Mutating a minibinder against a DUF5615 family PIN-like protein

The binder covers a surface built from the last strand of the target, a DUF5615 family PIN-like protein from an Actinomycetes bacterium, and the helices and loops around it. This patch combines exposed backbone, tryptophans and arginines. The 68-residue binder lays its N-terminal segment along the strand and its second helix alongside. All structures and outcomes here are computed predictions, untested by experiment.

Target sequence: MRRRSALRLLLDANLSSRRIGSPLRERGQDLRVIADERAYEGLADELLIELASTDNRILITRSSRHFAPICRTWAEAGREHAGVILIWMLSHRQFGEIVQGVERWLDATSDPAGWRGIVVSI

Starting binder: VLFRIRSSETLEELEERAARELEELEEAGEEEEVLRIGFAFLFYFFAEDDSEEPTESDVRAFIARIRR

Each round mutates the incumbent, the best design so far.

Round 1. With S7L/A47D/E48D, predicted binding weakens sharply. Binder S7 normally sits against target A75 and pairs backbones with G117, while the binder's A47 backbone hydrogen-bonds to target R72 and its E48 grazes R65 and R72. Leucine may crowd the strand, but the variant cannot be placed reliably and no single mutation can be blamed.

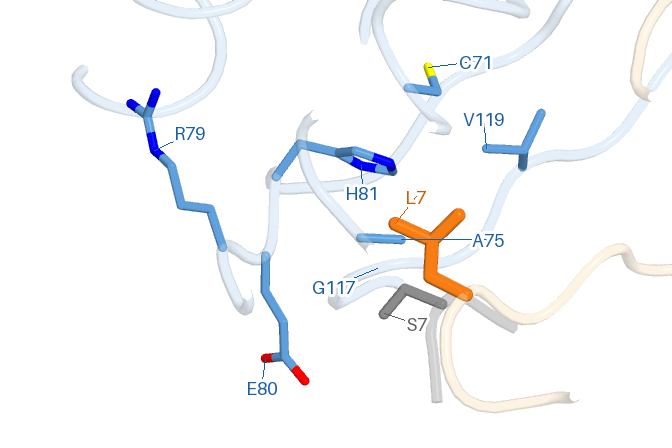
S7L near target A75 and G117, with the old side chain gray, the new one orange and target residues blue. These views use one predicted model apiece and draw its polar contacts as dashes; a bond that most other predictions lack is treated as absent in the text.

Round 2. With Y44M/F46Y installed, the binder is predicted to be far inferior. Binder Y44, on helix 2, nestles among target A68, C71, R72 and V119, whereas F46 only brushes R72. Losing the well-packed ring is the likelier cause, though there is no dependable pose to inspect.

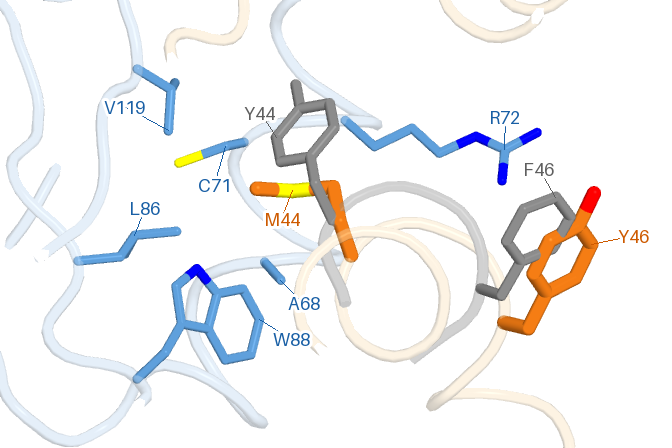
Y44M/F46Y with target A68, C71, R72 and V119.

Round 3. Y44F seems to diminish predicted affinity. Only the hydroxyl is removed, yet the binder's placement becomes uncertain. I infer that the site beside target R72 prefers a ring with a polar tip.

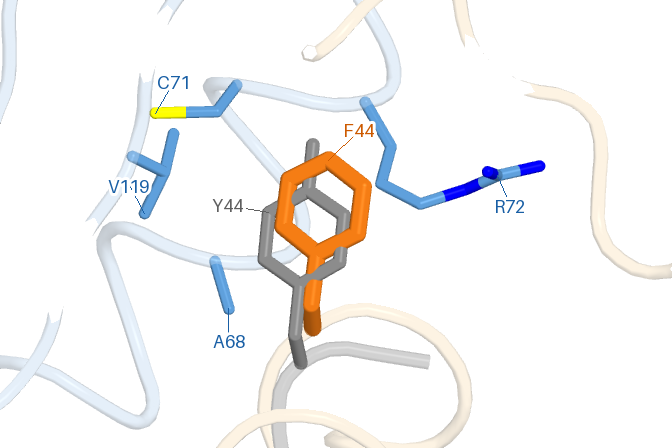
Y44F among target A68, C71, R72 and V119.

Round 4. After I5L, the computed affinity is much lower. Binder I5 rests on target V119 and hydrogen-bonds to it backbone to backbone; the leucine variant finds no convincing pose. A beta-branched side chain probably holds this extended conformation better.

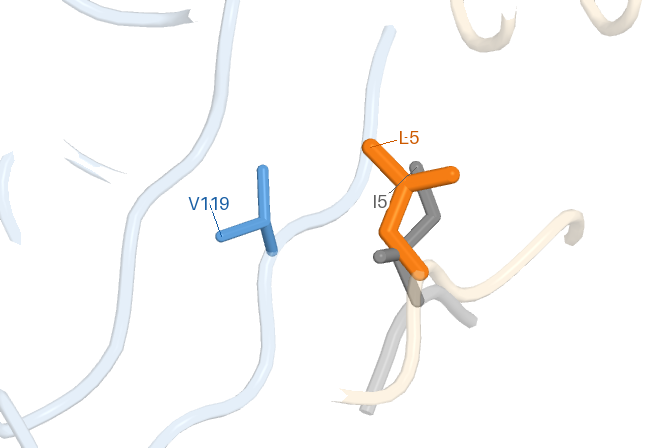
I5L beside target V119.

Round 5. Next to the incumbent, the E33D/F43Y/Y44D variant is predicted to bind far worse. It shortens the acid that pairs with target R104, adds a hydroxyl to the ring lying on target S64, R65, A68 and W88, and puts a charge in the tyrosine's largely nonpolar site. Any of these could explain the unresolved pose. The starting design remains the incumbent.

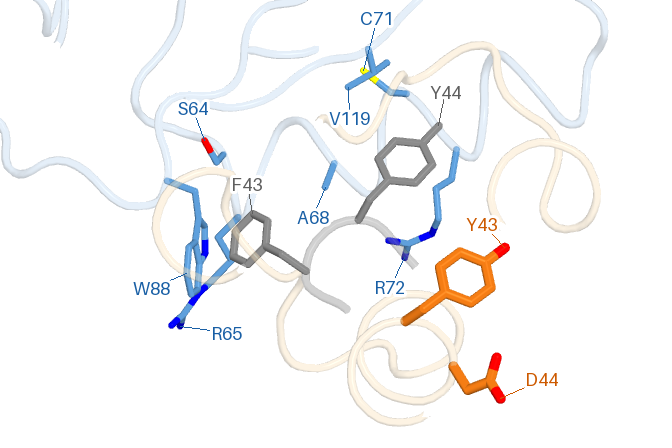
Y44D/F43Y, overlaid on the earlier design's pose, with target R65, A68, R72 and W88.

Round 6. With L2G, predicted binding improves greatly. Binder L2 lies on target R104 and W105; glycine scarcely reaches W105, and binder V1 packs there instead. Binder Y44 also loses its contact with target A68. Glycine's flexibility may let the terminus settle more comfortably. L2G is carried forward.

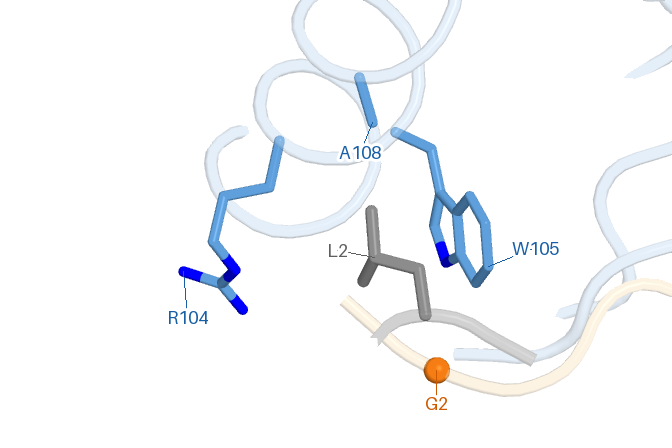
L2G near target R104, W105 and A108.

Round 7. With R4P installed, the binder is expected to prove far inferior. Binder R4 spans target W105, I118 and V120 and hydrogen-bonds to T109. Proline keeps only W105, and the salt bridge from binder E53 to target R65 also goes. Proline probably lacks the reach and may distort the strand pairing.

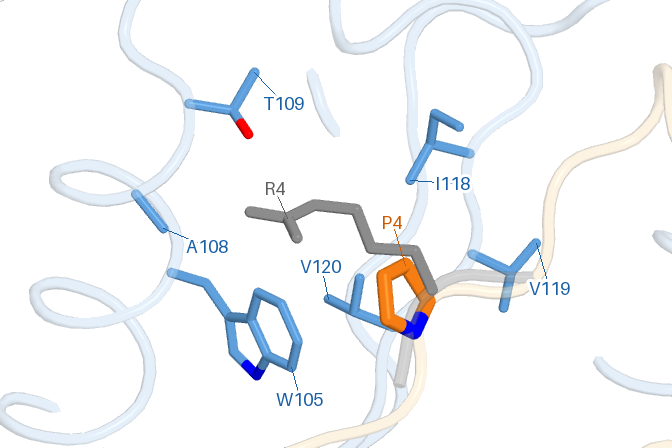
R4P with target W105, T109, I118 and V120.

Round 8. F39L/A47F seems to reduce modelled affinity. Binder L39 packs against target W88 and M89, where phenylalanine now only skims W88. However, F47 trades the backbone hydrogen bond to target R72 for packing on R65, and binder E48 and E53 lose their salt bridges to those arginines. The polar losses may outweigh the added packing.

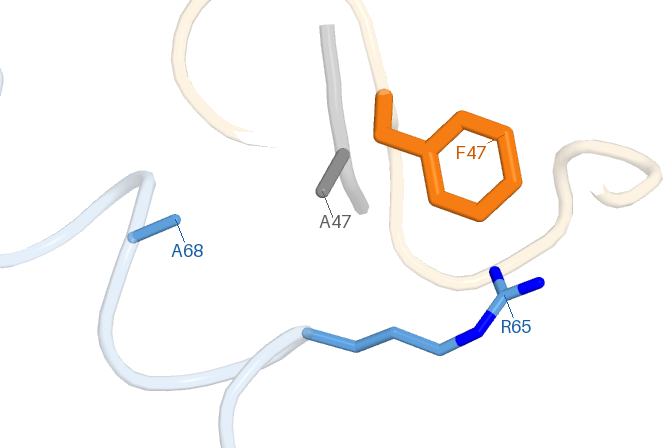
A47F near target R65 and A68.

Round 9. After F43V/A47Q/E48L, predicted affinity is far lower. Binder V43 retains target W88 but no longer reaches S64 or R65. Q47 gives up the backbone bond to target R72, and L48 cannot replace glutamate's salt bridge there. Both a smaller nonpolar surface and the lost charge plausibly contribute.

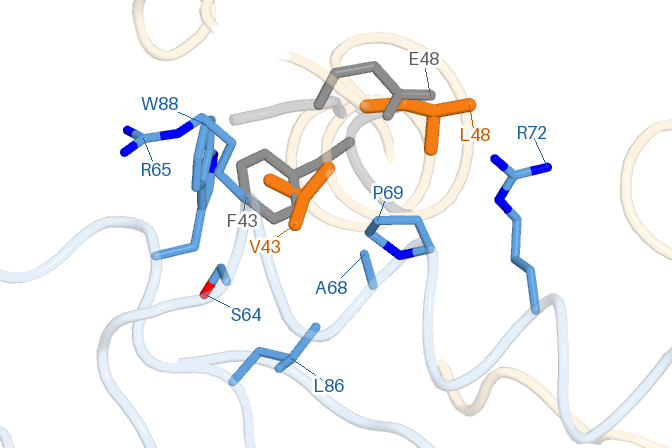
F43V/E48L with target S64, R65, R72 and W88.

Round 10. Next to the incumbent, G2V/Y44L/E48Y is predicted to bind much worse. It restores a side chain near target W105, removes the ring against C71, R72 and V119, and eliminates the acid facing R72. No trustworthy pose emerges to separate these effects.

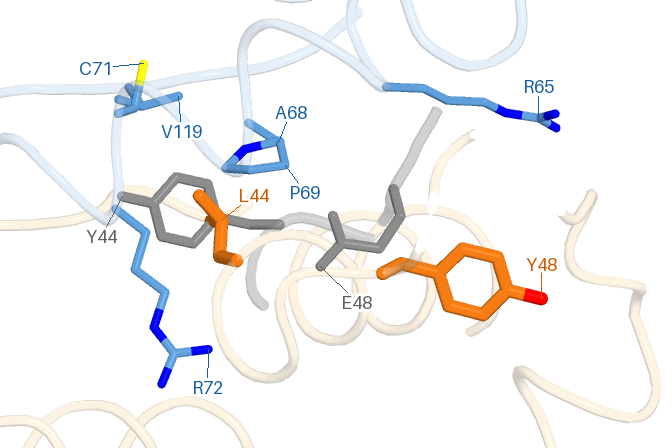
Y44L/E48Y with target R65, C71, R72 and V119.

Round 11. With V1M, computed binding weakens. The binder's terminal valine touches target R104 and W105, while methionine keeps only W105. The longer, more flexible side chain may fit less snugly in this design.

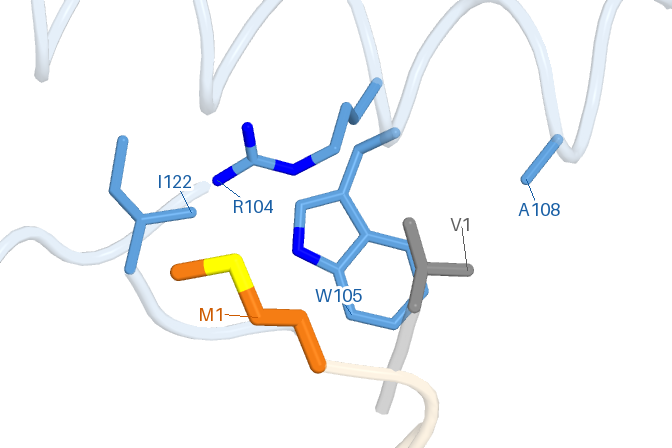
V1M near target R104 and W105.

Round 12. With R4V/R6T/S51L installed, the binder is predicted to be greatly inferior. Binder V4 keeps target W105 and V120 but loses I118 and the T109 hydrogen bond. T6 still touches target I118, while L51 forfeits a backbone bond to R65. Binder F3 gains backbone pairing with target S121 as binder S7 loses its own with G117, suggesting that the segment peels away at one end.

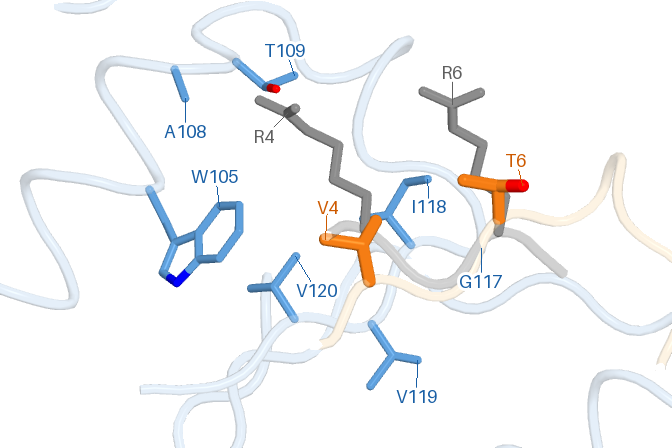
R4V/R6T along target W105, T109, I118 and V120.

Round 13. R4H/S7V seems to cut predicted affinity severely, leaving the pose undetermined. Histidine lacks arginine's reach toward target T109, and valine lacks the hydroxyl that binder S7 offers to the target's G117 backbone. Either loss could loosen the segment.

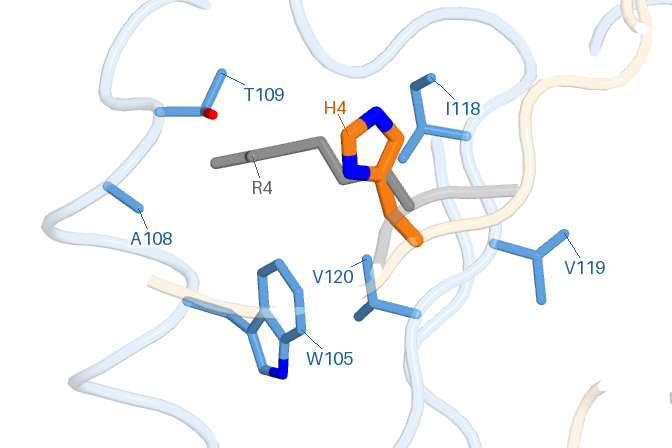
R4H with target W105, T109, I118 and V120.

Round 14. After E26A/A47F, the expected affinity is lower. Binder position 26, on helix 1, stays clear of the target with either side chain. F47 again swaps the bond to target R72 for packing on R65, and binder F43 loses target S64 and R65. The new ring may be displacing the existing one. The L2G design is still the incumbent.

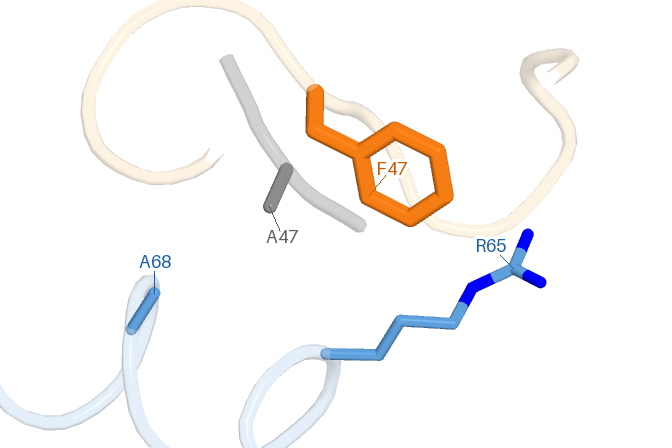
A47F beside target R65 and A68.

Round 15. Next to the incumbent, the F39L/A40D variant is predicted to bind better. Binder L39 firms up a marginal contact with target W88, and binder E53 and P54 join it there. D40, like the alanine it replaces, only brushes target W88, M89 and S121. The hydroxyl of binder Y44 now bonds to the target's R72 backbone. Better enclosure of W88 is a plausible reason, though neither mutation is tested alone. Both are kept.

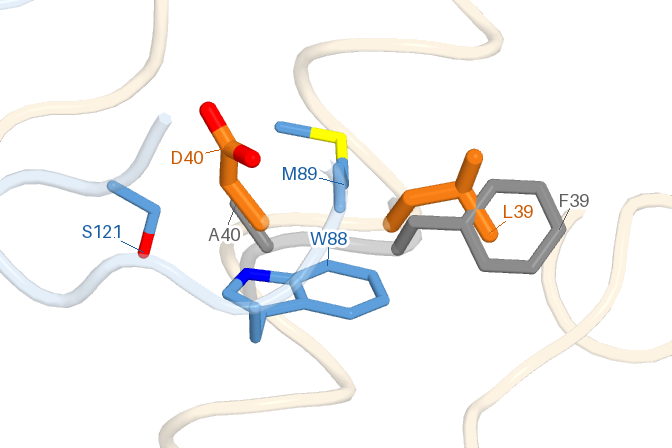
F39L/A40D near target W88, M89 and S121.

Round 16. With V1M/E52D/S57A, predicted binding improves. This time binder M1 touches target R104 and W105, where valine reaches only W105, the reverse of round 11. Binder positions 52 and 57 make no lasting target contact before or after. Methionine's fit may depend on the rest of the design, or the other mutations may act through the fold. All three are carried forward.

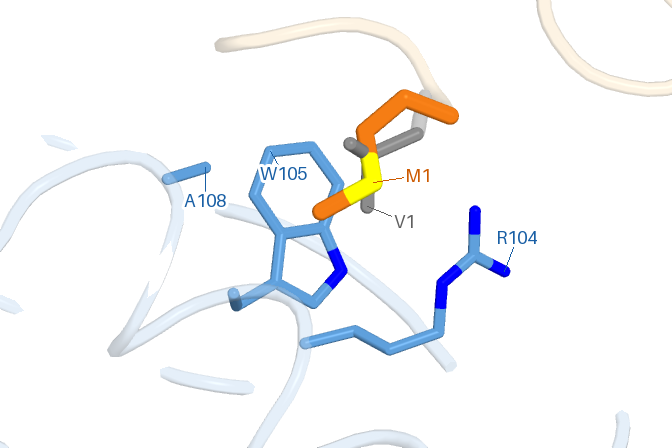
V1M with target R104, W105 and A108.

Round 17. With R6D/A47F installed, the binder is expected to be inferior. Binder D6 touches target I118 as arginine does, but F47 loses the backbone bond to R72 and finds no stable partner. Binder R4 leaves target W105 for I118 and the G114 backbone, and binder L11 lets go of target R72. Lost support at R72 may be the problem, and the incumbent stays.

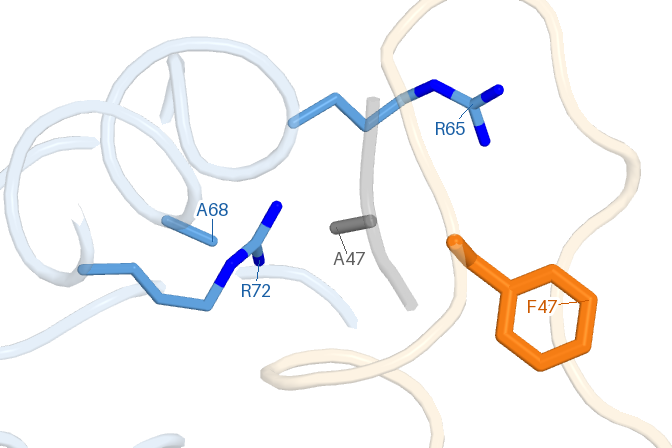
A47F with target R65, A68 and R72.

The best design comes from round 16 and carries V1M/L2G/F39L/A40D/E52D/S57A. It has a confidently modelled interface and is predicted to bind far better than the start.

Final binder: MGFRIRSSETLEELEERAARELEELEEAGEEEEVLRIGLDFLFYFFAEDDSDEPTEADVRAFIARIRR

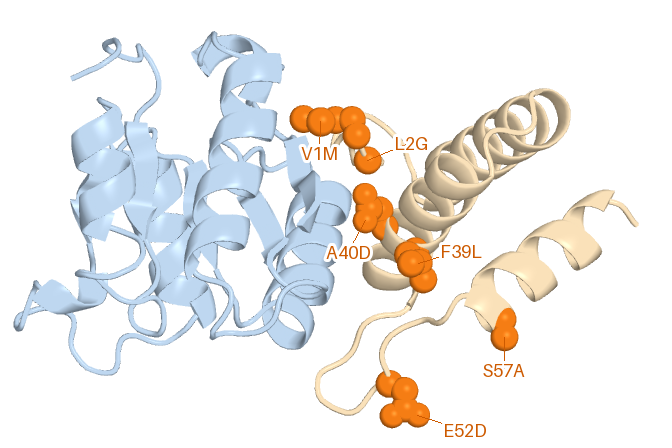
The final complex, with the target pale blue, the binder pale orange and side chains that differ from the start as orange spheres.

The predictions favor a binder that pairs with the target's last strand at V119 and G117, using beta-branched isoleucine at binder position 5 and a small serine at 7. Arginine at 4 supplies the length and polar tip to cross target W105 and V120 and reach T109. Glycine at 2 gives the clearest single gain, apparently leaving a nonpolar first residue to cover W105.

On helix 2, the models favor tyrosine at 44 against target C71, R72 and V119, phenylalanine at 43 across S64, R65 and W88, and leucine at 39 on W88, accompanied by aspartate at 40. In the following loop, alanine at 47 and glutamate at 48 hold target R72 through a backbone bond and a salt bridge.

The changes to avoid are proline at 4, leucine at 5 and loss of the hydroxyl at 44, each predicted to hurt on its own. Bulk at 7 or 47 and replacement of F43 or E48 also appear only in poorer variants, although always alongside other mutations.